Engineer: The target is the large polyvalent protein associated domain-containing protein from Erwiniaceae.

Target sequence: MIQRSQGRQVVSHIRKDLKIEFPGVKFSVKKQSIDSISINWTNGPTEKEVRRIIVKYSSDFVEIKYIFTDRHYSDVMKRKAVEMIIRKFGRYLDGEEITLERFNKGELYHVGQVYFRHGQGVQGEIKATLENMKE

Starting nanobody, numbered sequentially along its chain: QVQLQESGGGLVQAGGSLRLSCAASGSISSFYIVGWYRQAPGKQRELVAHSTSDGSTYYADSVKGRFTISRDNAKNTVYLQMNSLKPEDTAVYYCNASKPVTPIIYTRYWGQGTQVTVSS

A model of the two together, with the target as the first chain:
Amino acid sequence: MIQRSQGRQVVSHIRKDLKIEFPGVKFSVKKQSIDSISINWTNGPTEKEVRRIIVKYSSDFVEIKYIFTDRHYSDVMKRKAVEMIIRKFGRYLDGEEITLERFNKGELYHVGQVYFRHGQGVQGEIKATLENMKE
Amino acid sequence: QVQLQESGGGLVQAGGSLRLSCAASGSISSFYIVGWYRQAPGKQRELVAHSTSDGSTYYADSVKGRFTISRDNAKNTVYLQMNSLKPEDTAVYYCNASKPVTPIIYTRYWGQGTQVTVSS
């Protein structure tokens, strides 16, 4: 009889907890390797909100060394974040148009450098906005 | 807030070499784990290699002896040297960097990917 690994048990428990806490959100919880688990979802709760649910697994398992959280964003949510930035700083900054298409292509790092101390320009600001948005 | 951007992908003949680079727009020294993943058409994204800040490395069995991960904290860059390339190495390669938020829970940051195509 094949013994169930500790990692599969952790995956099952995480799936259950996330379904209870965020019932309308589709989570993908998978073993990524022998010692790691990957948790993926789109929009939904922030990474901080998810971490608060799964933090109880931080110290319970010898076999699992890494639990990764990966939040993805739909074009609708990304467009909302872009529009929030446009509302605050304008559609053009440093002579460059701020658009979703340019954000998706990673073309906005150099834009607005004087306004953003993180060094990532409008690109980084839109990403930070997304990270704090809830759905 | 970290952005990662891959470069160095392209078309190469079997047996050839490529070096992938991943530039970070923040300090890469703050990341405990940096790594490379790949996703071939119709397959799940898989871990290729990672490096921890203490110098430990991991390689998938399919790439051991052929691929080498390295990091240059001064340039905020992660590299993947790929030698003796095979057609089955064809995939989109993604850079990844991770910070711990609790002992074993990590937030991951991903690049947008770079295509590697190995022709026979």
């Amino acid at each position: 009889m094949i013994q169930r690994s500790q990692g599969r048990q952790v995956v099952s428990h995480i799936r259950k907890d996330l379904k209870i806490e965020f019932p309308g959100v589709k989570f993908s919880v998978k073993k990524q390797s022998i010692d790691s688990i990957s948790i993926n979802w789109t929009n939904g709760p922030t990474e901080k909100e998810v971490r608060r649910i799964i933090v109880k697994y931080s110290s319970d398992f010898v076999e699992i060394k890494y639990i990764f959280t990966d939040r993805h964003y739909s074009d609708v949510m990304k467009r909302k974040a872009v529009e929030m930035i446009i509302r605050k700083f304008g559609r053009y900054l440093d002579g460059e148009e701020i658009t979703l298409e340019r954000f998706n292509k990673g073309e906005l790092y150099h834009v607005g450098q004087v306004y953003f101390r993180h060094g990532q320009g409008v690109q980084g600001e839109i990403k930070a906005t997304l990270e704090n948005m809830k759905e | 807030q970290v952005q990662l951007q891959e470069s160095g992908g392209g078309l190469v003949q079997a047996g050839g070499s490529l070096r992938l680079s991943c530039a970070a727009s923040g300090s890469i020294s703050s990341f405990y784990i940096v790594g490379w993943y790949r996703q071939a058409p119709g397959k799940q994204r898989e871990l290729v290699a990672h490096s921890t800040s203490d110098g430990s490395t991991y390689y998938a069995d399919s790439v051991k002896g052929r691929f080498t991960i390295s990091r240059d904290n001064a340039k905020n860059t992660v590299y993947l040297q790929m030698n003796s390339l095979k057609p089955e190495d064809t995939a989109v390669y993604y850079c990844n960097a991770s910070k711990p938020v609790t002992p074993i829970i990590y937030t991951r940051y991903w690049g947008q990917g770079t295509q590697v195509t190995v022709s026979s």

All structures and binding outcomes here are computed, not measured.

Suppose the binder takes T to A at position 107. What happens to binding?

Analyst: Probably little change. In the CDR3 loop, T107 hydrogen-bonds to R51 on a target helix, whereas alanine has no hydroxyl and only grazes it. That bond seems dispensable here. The starting design remains the parent.

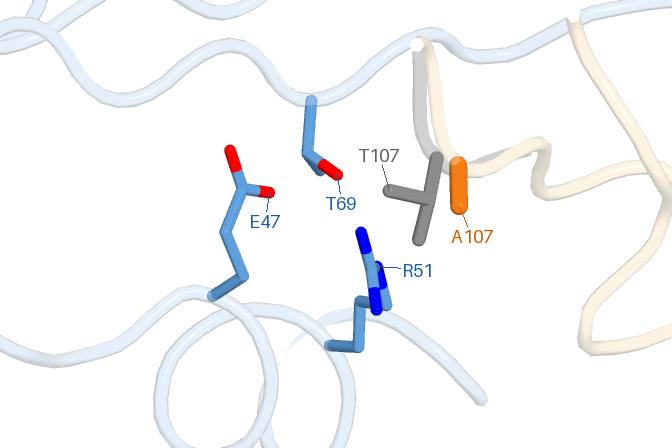
T to A at position 107 near target E47, R51 and T69, with the old side chain gray, the new one orange and target residues blue. These views use one predicted model apiece and draw its polar contacts as dashes; the description keeps to bonds found in a majority of the models.

Engineer: With P to A at position 103 and I to P at position 105, does binding go down?

Analyst: Yes, sharply, in the prediction. The binder's P103 only brushes target S58, but its I105 rests against the target's helical R51, I54 and V55 and strand residue I67. The variant has no reliable pose. Proline could cost that packing and distort the backbone, though either mutation may contribute.

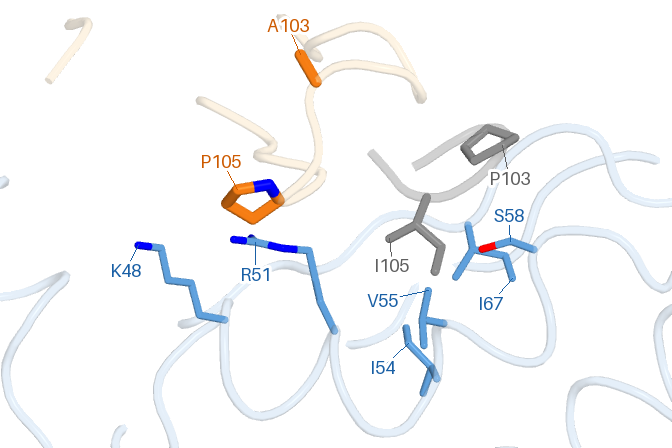
P to A at position 103 and I to P at position 105, overlaid on the earlier pose near target R51, I54, V55 and S58.

Engineer: Rate P to V at position 103 with T to K at position 107: helps, hurts or neutral?

Analyst: Neutral, as modelled, so the parent stays. Valine, like proline, hardly meets target S58. Lysine trades the hydrogen bond to target R51 for a salt bridge with target E131, but puts its positive charge near R51. Those effects may cancel.

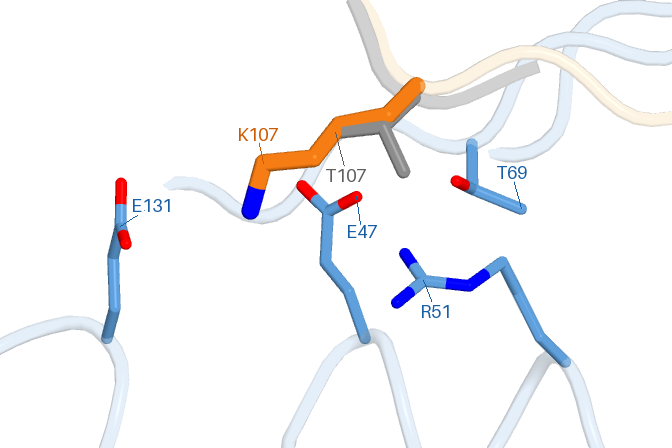
T to K at position 107 beside target R51 and E131.

Engineer: I'm considering ordering I to D at position 104. Better or worse than the parent?

Analyst: Worse; predicted binding drops. The binder's I104 lies against target S58, K65 and I67, and pairs backbone to backbone with I67. Aspartate leaves the placement uncertain. A short, charged side chain is probably a poor replacement for that hydrophobic packing.

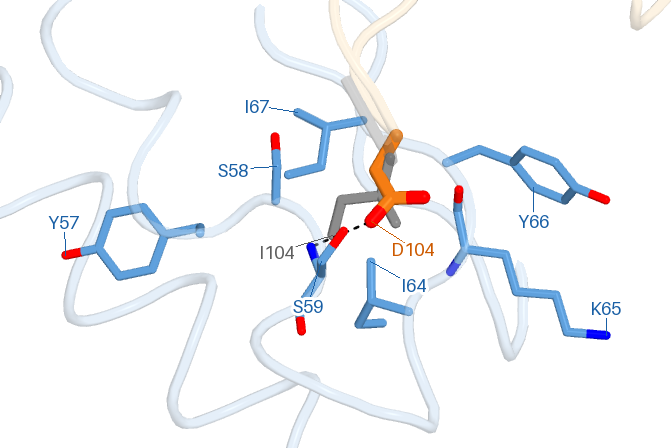
I to D at position 104 among target S58, K65 and I67.

Engineer: Suppose we introduce Y in place of I at position 105?

Analyst: Binding would probably weaken. Isoleucine fits against target R51, I54, V55 and I67, while tyrosine yields no dependable pose. Its long, rigid ring may be too bulky for this patch between helix and strand.

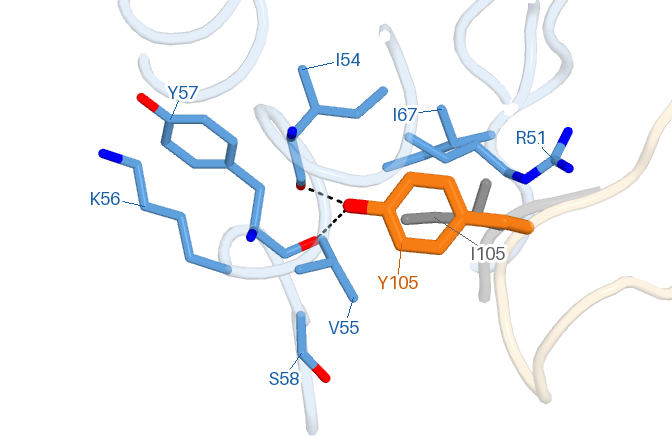
I to Y at position 105 near target R51, I54, V55 and I67.

Engineer: Does binding fall after I to W at position 104 and R to E at position 108?

Analyst: Yes, the predicted fall is large. The binder's R108 packs against target F68, forms a salt bridge with D70 and hydrogen-bonds to Q32 and S38. Glutamate could repel D70, and tryptophan could crowd the isoleucine's site. With no trustworthy pose, the two explanations remain inseparable.

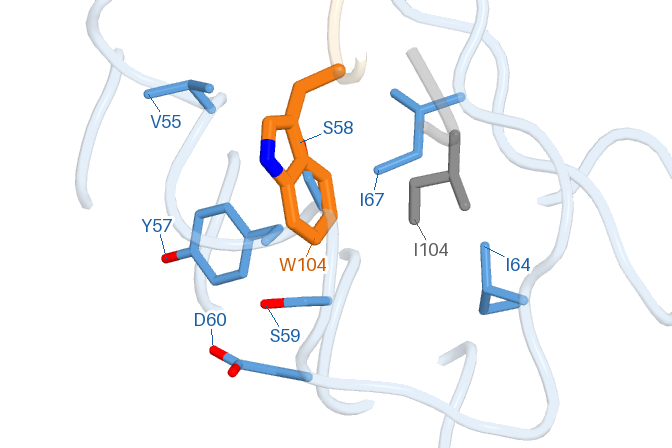
I to W at position 104, overlaid on the earlier pose near target S58, I64 and I67.

Engineer: How do you rate Y to E at position 106 with Y to W at position 109?

Analyst: It is predicted to hurt badly, and the binder finds no clear placement. Its Y106 lies against target Y66 and F68, with backbone bonds to I67 and T69, while its Y109 has no steady contact. Losing the ring at 106 is the likelier cause, but this step doesn't isolate it.

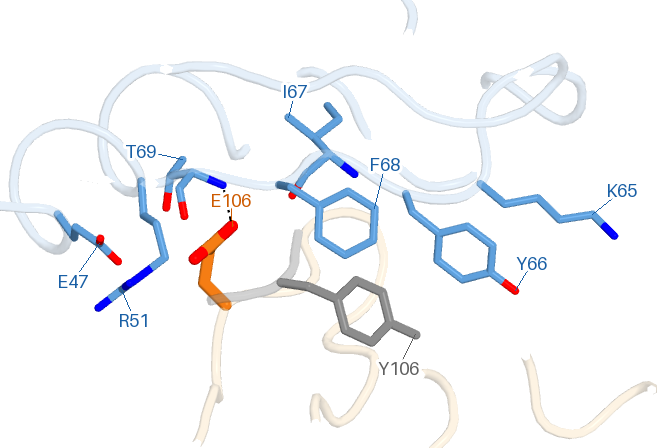
Y to E at position 106 beside target Y66, I67, F68 and T69.

Engineer: If I order I to P at position 104 with I to E at position 105, is that better or worse?

Analyst: Worse, computationally, with no settled pose. Proline lacks the backbone NH used in strand pairing, which could disturb the link to target I67. Glutamate would bring charge to the target's hydrophobic I54 and V55. Either could explain the drop.

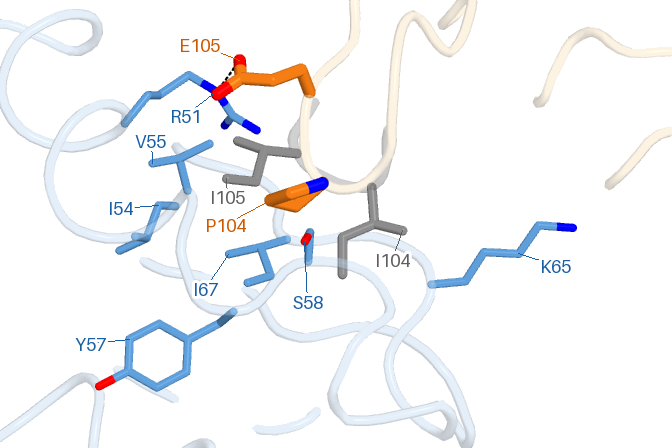
I to P at position 104 and I to E at position 105 near target I54, V55, K65 and I67.

Engineer: What would happen with T to I at position 52 and V to Y at position 101?

Analyst: Binding would likely improve, and this becomes the parent. Binder position 52, in CDR2, skims target Y66 before and after. Position 101 still packs against target R51, where a ring may offer the arginine a broader surface. Elsewhere, binder Q3, I104 and T107 gain packing with target G124, Y66 and E47 respectively, while binder R108 loses its bond to S38. Neither mutation can take sole credit.

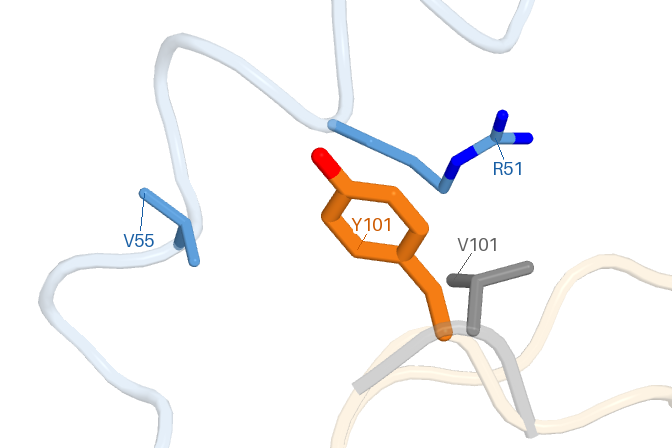
V to Y at position 101 beside target R51 and V55.

Engineer: Does S to R at position 30 lower binding?

Analyst: No, predicted binding rises greatly, and the mutation is carried forward. Neither residue at this CDR1 position touches the target steadily, and binder R108 even loses its salt bridge with target D70. The contacts don't explain the gain.

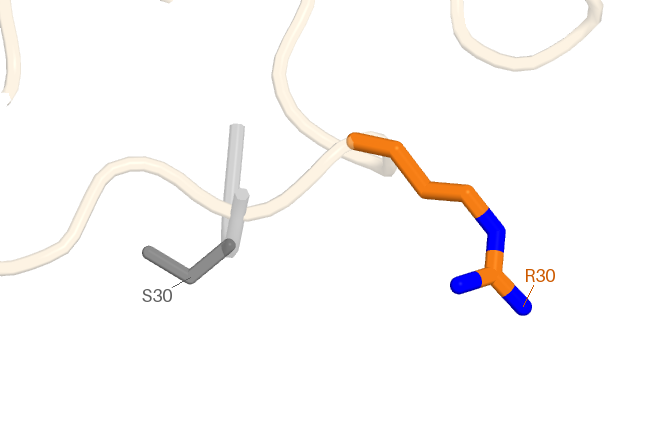
S to R at position 30, with the old binder overlaid on the new pose and no target residue close enough to draw.

Engineer: Rate S to F at position 98 with T to L at position 107.

Analyst: It hurts heavily in the prediction, leaving the pose unresolved. The binder's small S98 sits against target F68, where phenylalanine may not fit. Its T107 now packs against target E47 and hydrogen-bonds to R51 and T69, bonds that leucine's side chain cannot make.

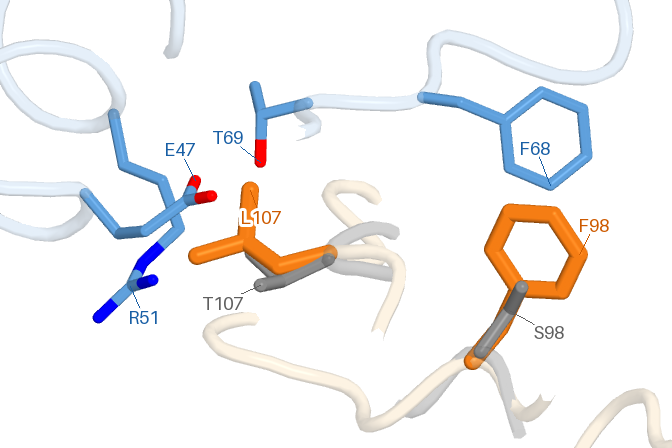
S to F at position 98 and T to L at position 107, overlaid on the earlier pose near target E47, R51, F68 and T69.

Engineer: Would ordering Y to L at position 101 with T to L at position 107 get me better or worse binding?

Analyst: Much worse is expected, again without a credible pose. The binder gives up both the ring against target R51 and the threonine hydroxyl. Alanine was tolerated at 107 in the starting design, so leucine's greasy bulk may matter more than the missing hydroxyl, but leucine never appears there alone.

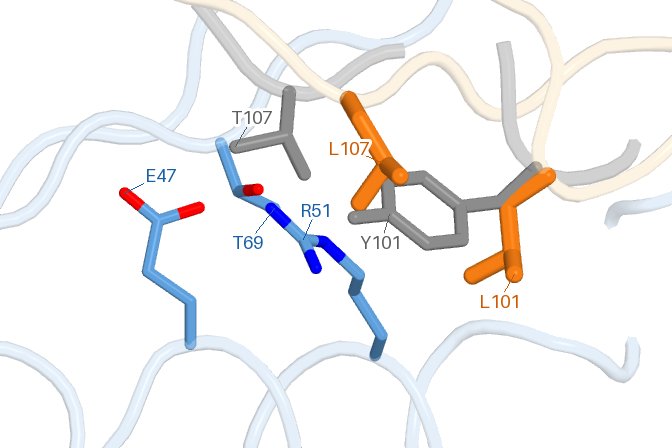
Y to L at position 101 and T to L at position 107 near target E47, R51 and T69.

Engineer: Suppose we make I to T at position 104 and Y to W at position 106?

Analyst: Binding would probably weaken a great deal. Threonine keeps the backbone pairing with target I67 and packs against Y66 instead of K65. Tryptophan keeps tyrosine's contacts with target Y66 and F68, and its backbone bonds. Binder Q1 loses touch with target E131. Such modest shifts don't account for so large a drop.

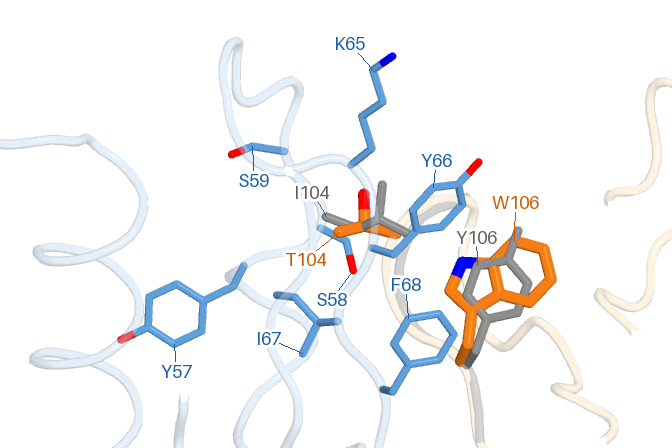
I to T at position 104 and Y to W at position 106 near target S58, K65, Y66, I67 and F68.

Engineer: With Y to R at position 58 and S to A at position 98, does binding decline?

Analyst: No, it is predicted to rise, making this the parent. Binder position 58, in CDR2, has no steady contact either way. Alanine keeps serine's packing against target F68, and its methyl may suit the ring better than a hydroxyl does. Binder Y109 gains contact with target E131, while binder R108 loses its bond to Q32. The gain belongs to the pair.

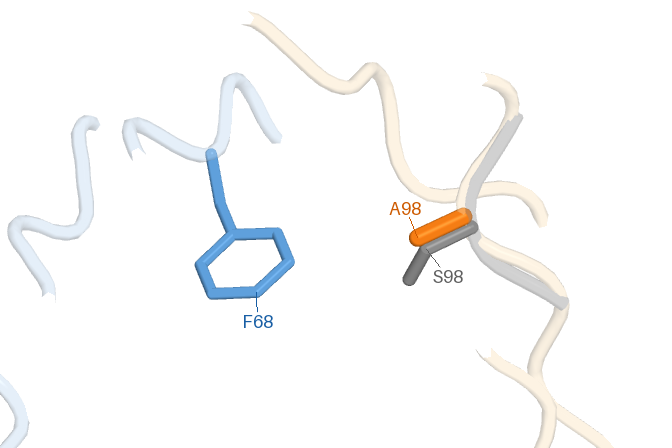
S to A at position 98 beside target F68.

Engineer: Your rating for Y to T at position 106?

Analyst: It hurts severely, as computed, and no firm pose emerges. Threonine could still offer backbone bonds to target I67 and T69, but it is too small to cover Y66 and F68. This suggests the tyrosine ring itself matters.

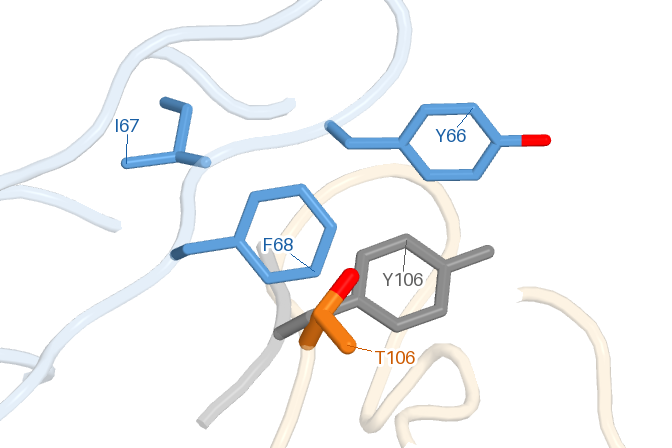
Y to T at position 106 beside target Y66, I67 and F68.

Engineer: I'm weighing an order for Y to R at position 101 with I to T at position 104. Better or worse?

Analyst: Worse by prediction, so the parent stands. Arginine still packs against target R51 but brings like charges together. Threonine keeps its pairing with target I67 and adds a hydrogen bond to the S58 backbone, yet loses isoleucine's packing with F61 and K65. Binder T107, Y109 and W110 also lose contacts with target T69, E131 and K127 respectively. Both mutations may contribute.

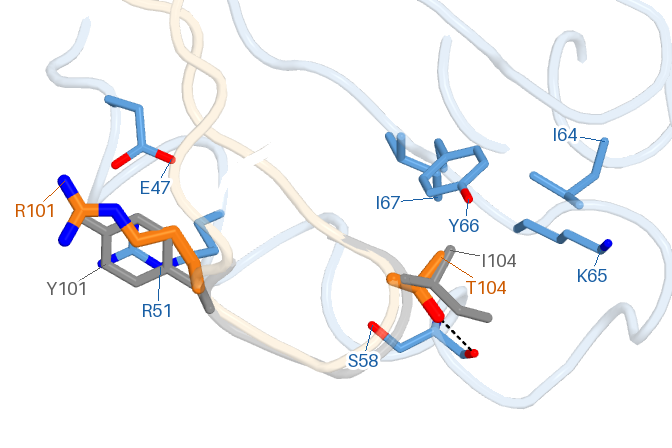
Y to R at position 101 and I to T at position 104 near target R51, S58, K65 and I67.

Engineer: Which design is best overall?

Analyst: The current parent, predicted to bind far better than the start, with a confidently modelled interface. It carries R30, I52, R58, A98 and Y101.

Final sequence: QVQLQESGGGLVQAGGSLRLSCAASGSISRFYIVGWYRQAPGKQRELVAHSISDGSTRYADSVKGRFTISRDNAKNTVYLQMNSLKPEDTAVYYCNAAKPYTPIIYTRYWGQGTQVTVSS

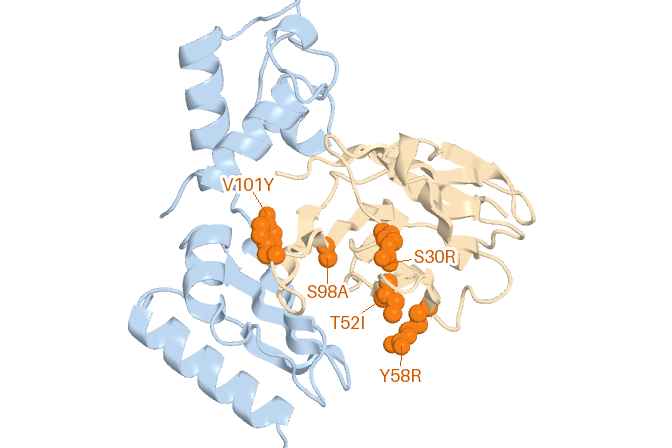
The whole final complex, with the target pale blue, the binder pale orange and side chains that differ from the start as orange spheres.

Engineer: What does this target want from a binder?

Analyst: The predictions favor a CDR3 that pairs its backbone with the target strand at I67 and T69. They favor isoleucine at binder positions 104 and 105, the first against target F61 and K65 through I67, the second against R51, I54 and V55. Binder Y106 should cover target Y66 and F68, with R108 and W110 beside target D70.

Paired mutations also point to a small residue at binder position 98 and tyrosine at 101. Arginine at 30 is favored, though its role is unexplained.

The predictions argue against aspartate at binder position 104, tyrosine at 105 and threonine at 106. On paired evidence alone, they also discourage proline at 104 or 105, threonine or tryptophan at 104, glutamate at 105, 106 or 108, tryptophan at 106, phenylalanine at 98, leucine or arginine at 101, and leucine at 107.